Client: My target is a PIN domain nuclease from a TACK group archaeon, and my binder is a 76-residue miniprotein.

Target: MLKVYLDSSAIVKRYVFEPGSSAVDQVFDRCWIGELSIVTSIWNIGEVLGVFDVRRRRGWLSDDEFRRVLRNFIGEFIRLLRLRVLEIFPIITSILVESWPLILKEHIYEADALQIQTCVYSGSNVLLSADKELINIALRAGIKAVNIEDEDRVKKLLRGDDLSDFQ

Starting design: SRARRLLREAKRAVREADPDSEEDKRRVQRKGDEAFEELRRNPDAFTIEDMLIILMFQLVKIMDPGYLEALKELVA

This is the structural model for those sequences.
Amino acid sequence: MLKVYLDSSAIVKRYVFEPGSSAVDQVFDRCWIGELSIVTSIWNIGEVLGVFDVRRRRGWLSDDEFRRVLRNFIGEFIRLLRLRVLEIFPIITSILVESWPLILKEHIYEADALQIQTCVYSGSNVLLSADKELINIALRAGIKAVNIEDEDRVKKLLRGDDLSDFQ
Amino acid sequence: SRARRLLREAKRAVREADPDSEEDKRRVQRKGDEAFEELRRNPDAFTIEDMLIILMFQLVKIMDPGYLEALKELVA
């Protein structure tokens, strides 16, 4: 079964309509019917909360919209955890230590290295993100990765085509 | 365990809460606070699902009636 790692930039698109939302919705649709697993780091829970908070403070979400996206985000994640089609990995020492060489090799901060190492630790087949630099780092590290805003490539991935196309 | 007991008590408070009762909402908040304090004290006793449920409890006071209904469904 396909394991798909999502970072916060991909997760946000599920709850706020923006470029990439149609593609991420297809990923979640497949997850709900048990055709793939979604993986993320607990780090991304806080990142998504921060995005919603900033958007509310800047007036891009009304108070009612903010409450709705929080309710939908947390509620959906709890339900998918119960169905065992979502995995949220804790930040453990081995993940952090194993991410340190990547920091020095790719000249990135710990948060990005944590995403990459959690993707590896979890055995995820592909990383989906809207962050072009994170995608490039993943590819250089030998991790298959697709930009969630590239709907055609996401559809190709979900059709079960050879994963070698995403190296 | 204390973690399991406090979480069960918080879930019961939610299931029994009248959405029109401010006293019931305050009781839900109080029980959520007790579970959150135990999470701070002994995090290894909680799953990530438990932590997300506790987050929902912490937000009830500042959320609308639809939030309590969603939380009731999650703890049913």

How does it sit?

Consultant: Everything here, structures and effects alike, comes from comparing computed models rather than from measurement. The binder's third helix lays I48, L52, I53, L55 and M56 against a hydrophobic patch formed by the target's I42, I74, I78 and I88. Around it, the binder's E49, D64 and E73 form salt bridges with the target's R82, R71 and R79, respectively.

Client: Take L52E/E73D/L74M. L52 rests on the target's I78, E73 pairs with its R79, and L74 touches its G75, I78, R79 and R82.

Consultant: Predicted affinity falls sharply, and no reliable pose emerges. Burying a charge against the target's I78 is a plausible cause, but the three mutations can't be separated.

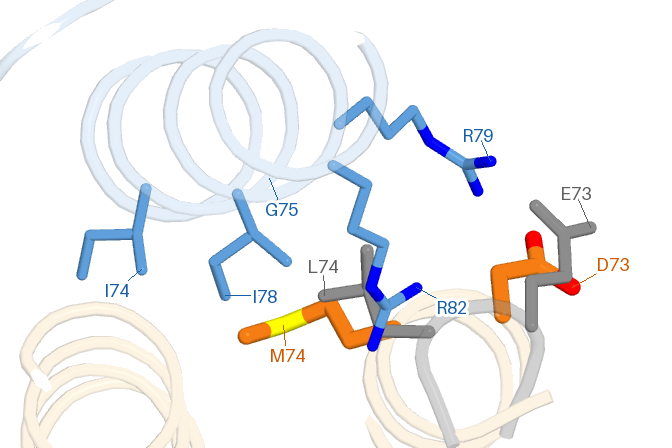
L74M and E73D, overlaid on the earlier pose near the target's I78, R79 and R82, with old side chains gray, new ones orange and target residues blue. Each close-up shows one of several predicted models, with close polar atoms joined by dashes; the text goes by what most predictions agree on, which may be fewer bonds.

Client: What about L55V/M56Y/E73Q? Both L55 and M56 contact the target's I74, and E73 bridges to its R79.

Consultant: That candidate is a poorer predicted binder. Tyrosine reaches the target's R71 and I74, but valine loses steady contact and glutamine only grazes R79. The binder's Y67 and L74 also lose packing, suggesting a looser fit.

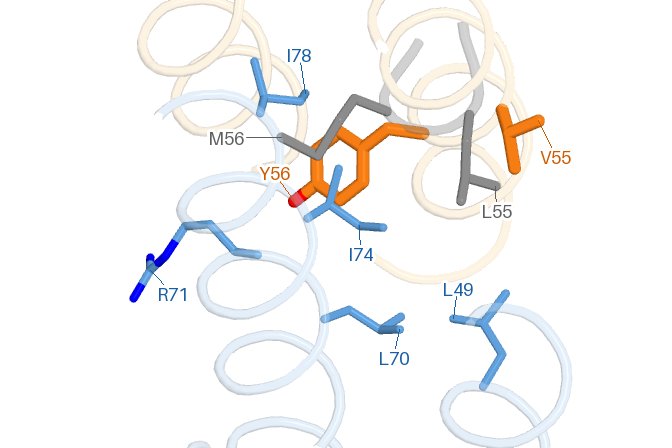
M56Y and L55V beside the target's L70, R71 and I74.

Client: And A70M, where alanine lies against the target's R71?

Consultant: The modelled interaction gets weaker. Methionine keeps that contact, while the binder's L52 gains the target's I74 and its I53 leaves I78. The extra bulk may shift the helices.

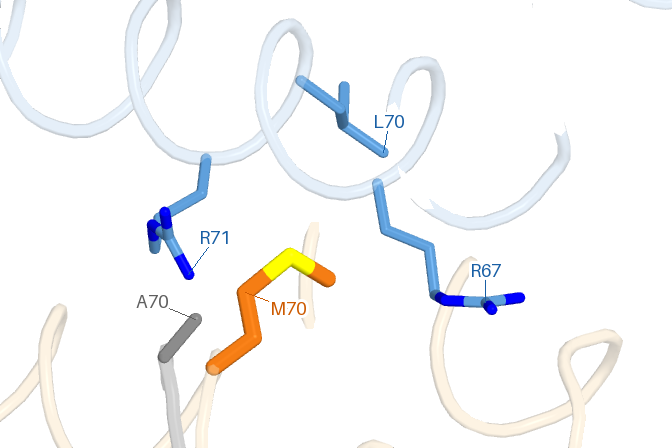
A70M near the target's R71, with the old binder overlaid on the new pose.

Client: Consider I48W/E49A/Y67V. I48 touches the target's I42 and I88, E49 its I78 and R82, and Y67 its R71.

Consultant: Predicted affinity decreases. Tryptophan adds contacts with the target's L81 and P90 and a hydrogen bond to its I88 backbone. However, valine hardly reaches R71, and the target's R82 loses its salt bridge and sits near the binder's positive K11. Those costs may outweigh the added packing.

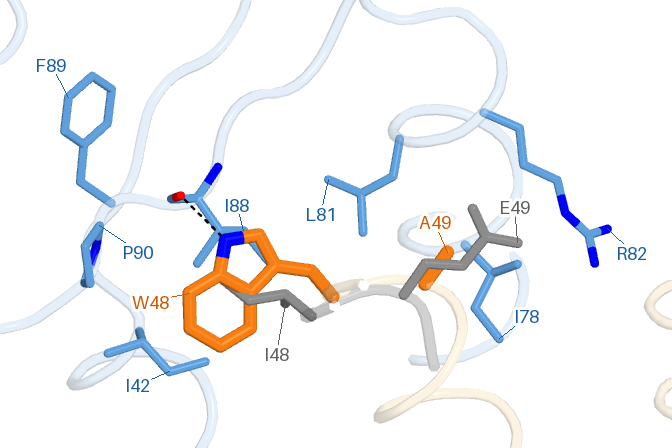
I48W and E49A among the target's I42, L81, R82 and I88.

Client: E73R reverses the charge paired with the target's R79. What happens?

Consultant: Predicted affinity is about unchanged. The new arginine makes no lasting target contact, so that salt bridge seems dispensable.

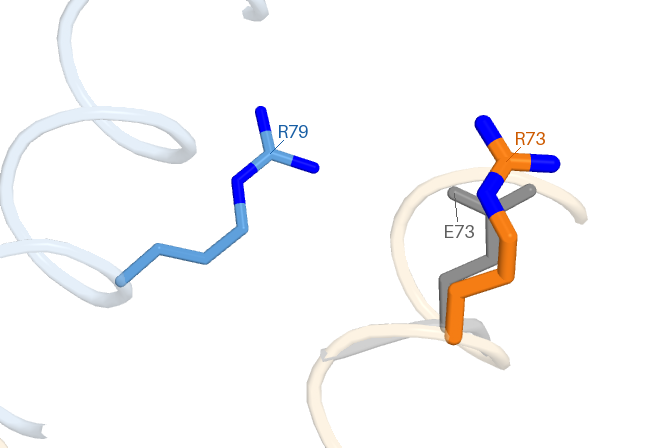
E73R and the target's R79.

Client: How about E49T/L59A/M63L? E49 engages the target's I78 and R82, L59 brushes its L70 and I74, and M63 brushes its R67.

Consultant: The modelled interaction stays much the same. Threonine keeps the target's I78 but not R82, and the other two remain marginal. Packing is gained and lost elsewhere, perhaps evening out.

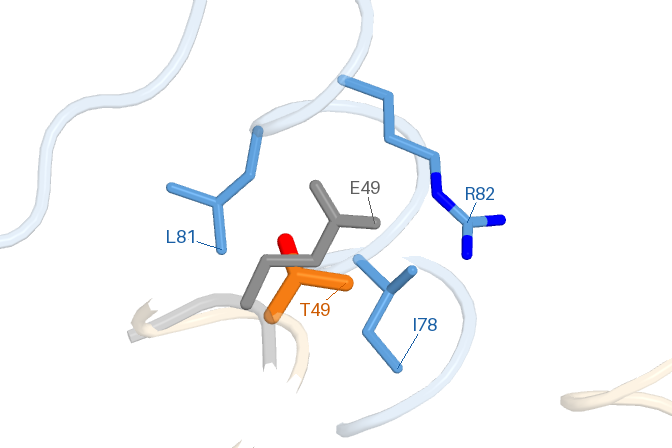
E49T near the target's I78, L81 and R82.

Client: What does D64R do? That loop aspartate pairs with the target's R71.

Consultant: Predicted affinity falls. The arginine only skims the target's R67, and the binder's I53, Y67 and L74 lose packing. The lost salt bridge probably helped hold the pose.

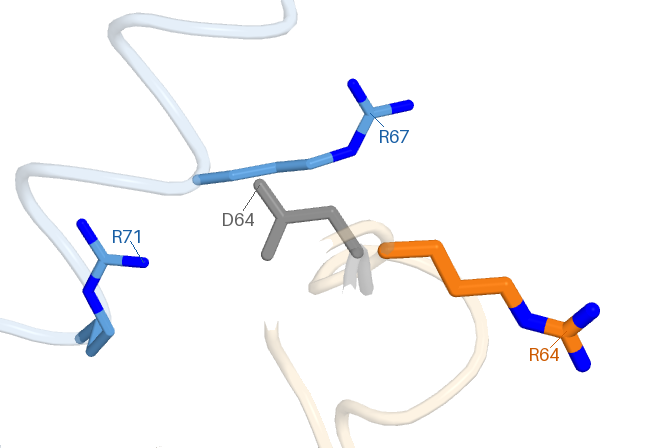
D64R beside the target's R67 and R71.

Client: And Y67W, replacing the ring that lies on the target's R71?

Consultant: There is little predicted difference. Tryptophan finds no consistent contact, so that packing appears to be optional.

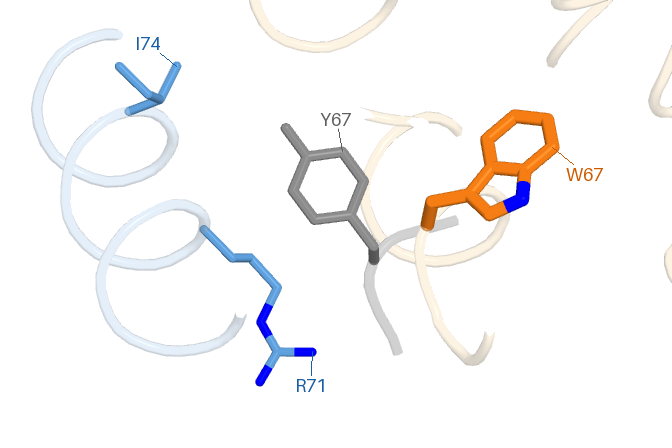
Y67W near the target's R71 and I74.

Client: What follows from L55E, at a leucine touching the target's I74?

Consultant: It is a much poorer predicted binder. Glutamate loses that contact, and the binder's I48 and Y67 slip from the target's I42 and R71, despite some gains elsewhere. A carboxylate is probably costly to strip of water beside this greasy patch.

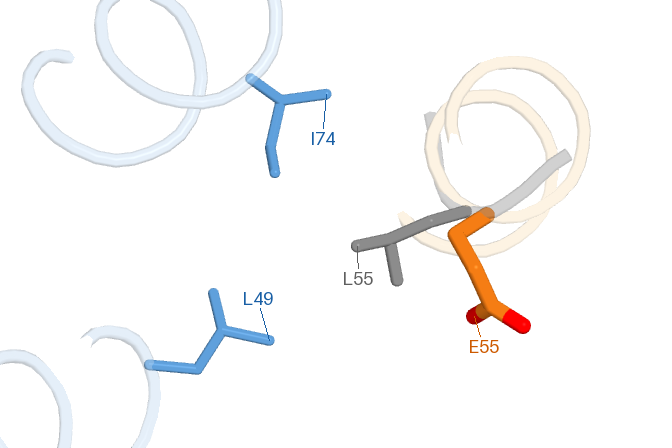
L55E near the target's L49 and I74.

Client: Take E49Q alone, where glutamate packs against the target's I78 and pairs with its R82.

Consultant: The modelled interaction weakens. Glutamine keeps I78 but loses R82. Their similar shapes suggest the charge matters, although the candidate with threonine here absorbed that loss alongside other mutations.

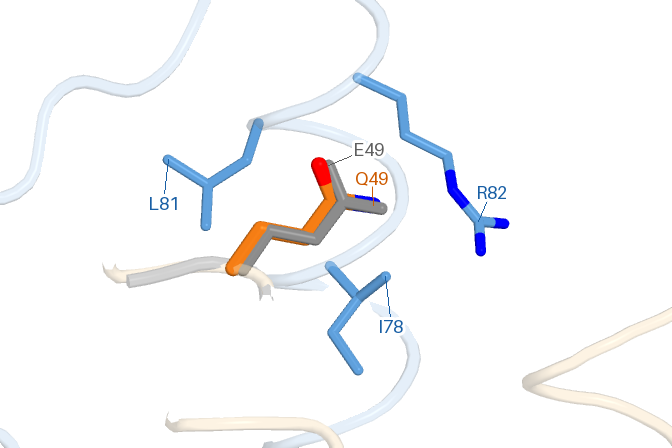
E49Q beside the target's I78 and R82.

Client: What about I53L? The isoleucine sits on the target's I78.

Consultant: Predicted affinity rises greatly, and this becomes the working design. Leucine still meets the target's I78, while the binder's L52 gains I74 and its M63 gains L70. Branching farther from the backbone may let the helix settle more snugly.

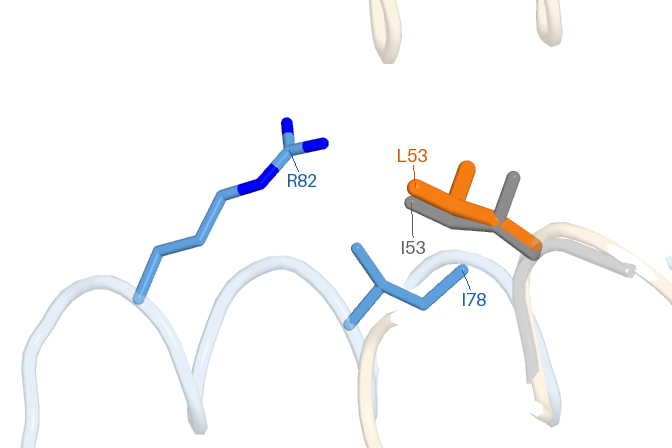
I53L near the target's I78 and R82.

Client: On that design, how does Y67E fare, replacing the tyrosine against the target's R71?

Consultant: Predicted affinity decreases. Glutamate touches R71 without forming a salt bridge. The binder's D64 loses its own bridge, and M63 leaves the target's R67 and L70, so a disturbed loop may be the cost.

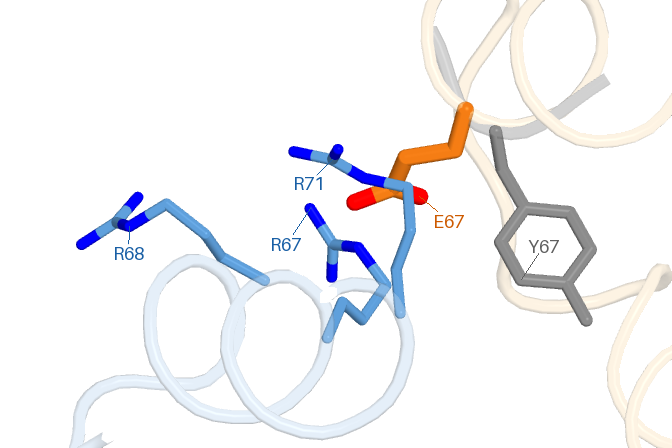
Y67E beside the target's R67, R68 and R71.

Client: And D64Y, at the aspartate paired with the target's R71?

Consultant: The modelled interaction gets far weaker. Tyrosine packs against and hydrogen-bonds to the target's R67, but the bridge is gone and the binder's L52 leaves I74. As with arginine here, the missing negative charge is the likely reason.

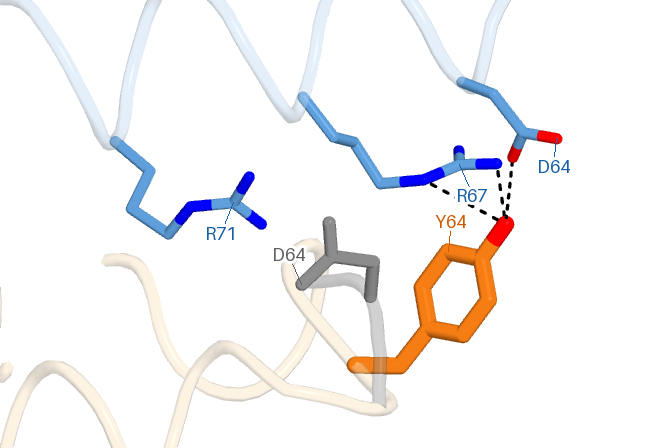
The binder's D64Y near the target's R67 and R71.

Client: Consider I62E. The backbone there hydrogen-bonds to the target's R67.

Consultant: It is a better predicted binder and becomes the working design. The same backbone bond persists, so the contacts don't explain the gain. Glutamate may simply suit the positively charged surroundings.

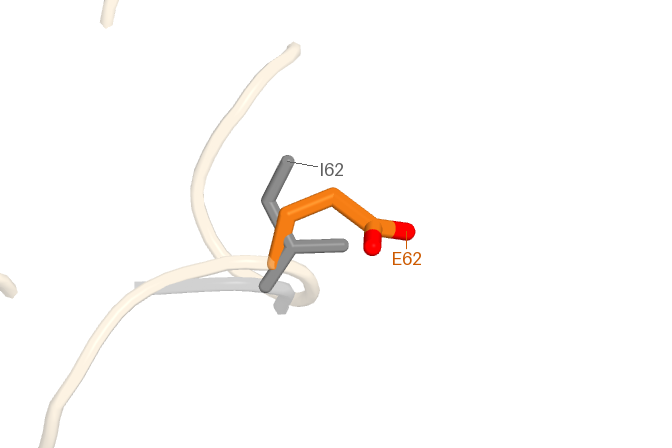
I62E, with no target residue close enough to be drawn.

Client: What about F57M/Y67F/A70E? F57 has no regular target contact, while Y67 and A70 touch the target's R71.

Consultant: Predicted affinity increases, and all three join the working design. Methionine stays off the target and phenylalanine keeps R71. Glutamate packs against the target's R71 and G75 and forms a salt bridge with R79. That bridge is an appealing explanation, but no candidate isolates it.

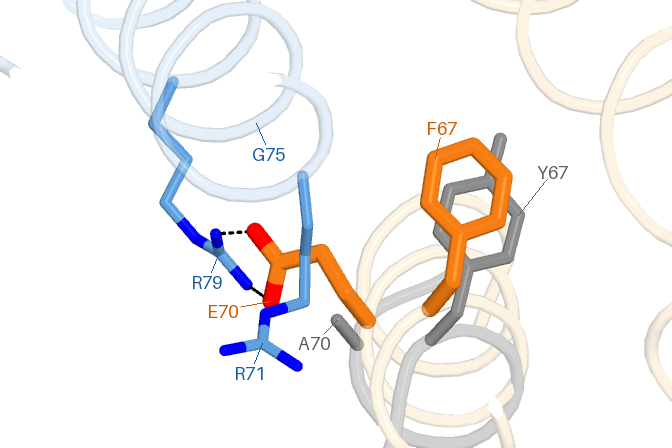
A70E and Y67F beside the target's R71, G75 and R79.

Client: And M56P/F67L/E73R? Those residues meet the target's I74, R71 and R79, respectively.

Consultant: Predicted affinity falls. Proline still touches I74, leucine scarcely reaches R71, and arginine now sits near the like-charged R79. Proline may distort the helix, and repulsion may contribute, though E73R alone was tolerated earlier.

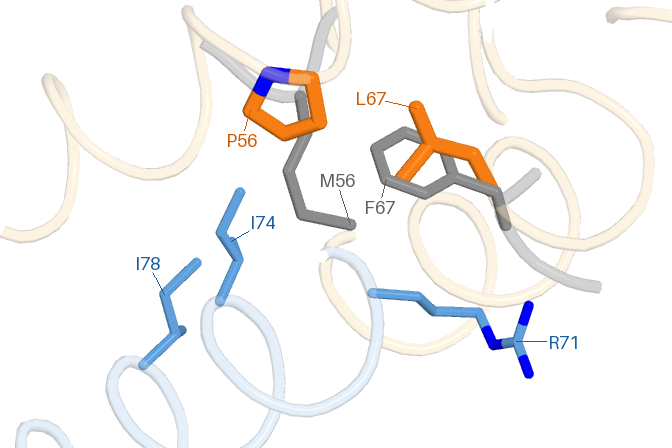
M56P and F67L near the target's R71, I74 and I78.

Client: Which design comes out best overall?

Consultant: The one carrying I53L/F57M/I62E/Y67F/A70E. It is a far better predicted binder than the start, with a confidently modelled interface.

Final design: SRARRLLREAKRAVREADPDSEEDKRRVQRKGDEAFEELRRNPDAFTIEDMLLILMMQLVKEMDPGFLEELKELVA

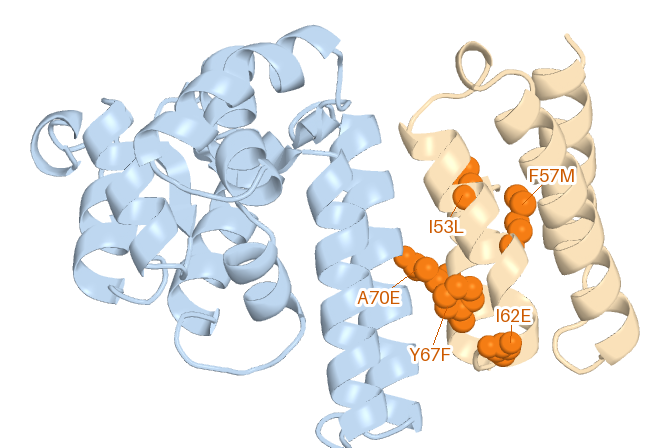
The final complex, with the target pale blue, the binder pale orange and side chains that differ from the start as orange spheres.

Client: So what does this target want?

Consultant: The predictions favor a hydrophobic center edged with acidic residues. Binder positions 48, 52, 53, 55 and 56 supply nonpolar side chains for the target's I42, I74, I78 and I88, with leucine preferred to isoleucine at 53. The binder's M63 and L74 extend that packing.

Around the edge, they favor aspartate at binder position 64 for the target's R71, glutamate at 49 for its R82, and glutamate at 62. Glutamate at 70 and phenylalanine at 67 belong to a favorable combination, while 73 looks more forgiving.

They argue against charge in the hydrophobic center, as at 55 and possibly 52, and against replacing the binder's D64. Glutamate at 67 and methionine at 70 are also disfavored, and proline within the third helix is suspect.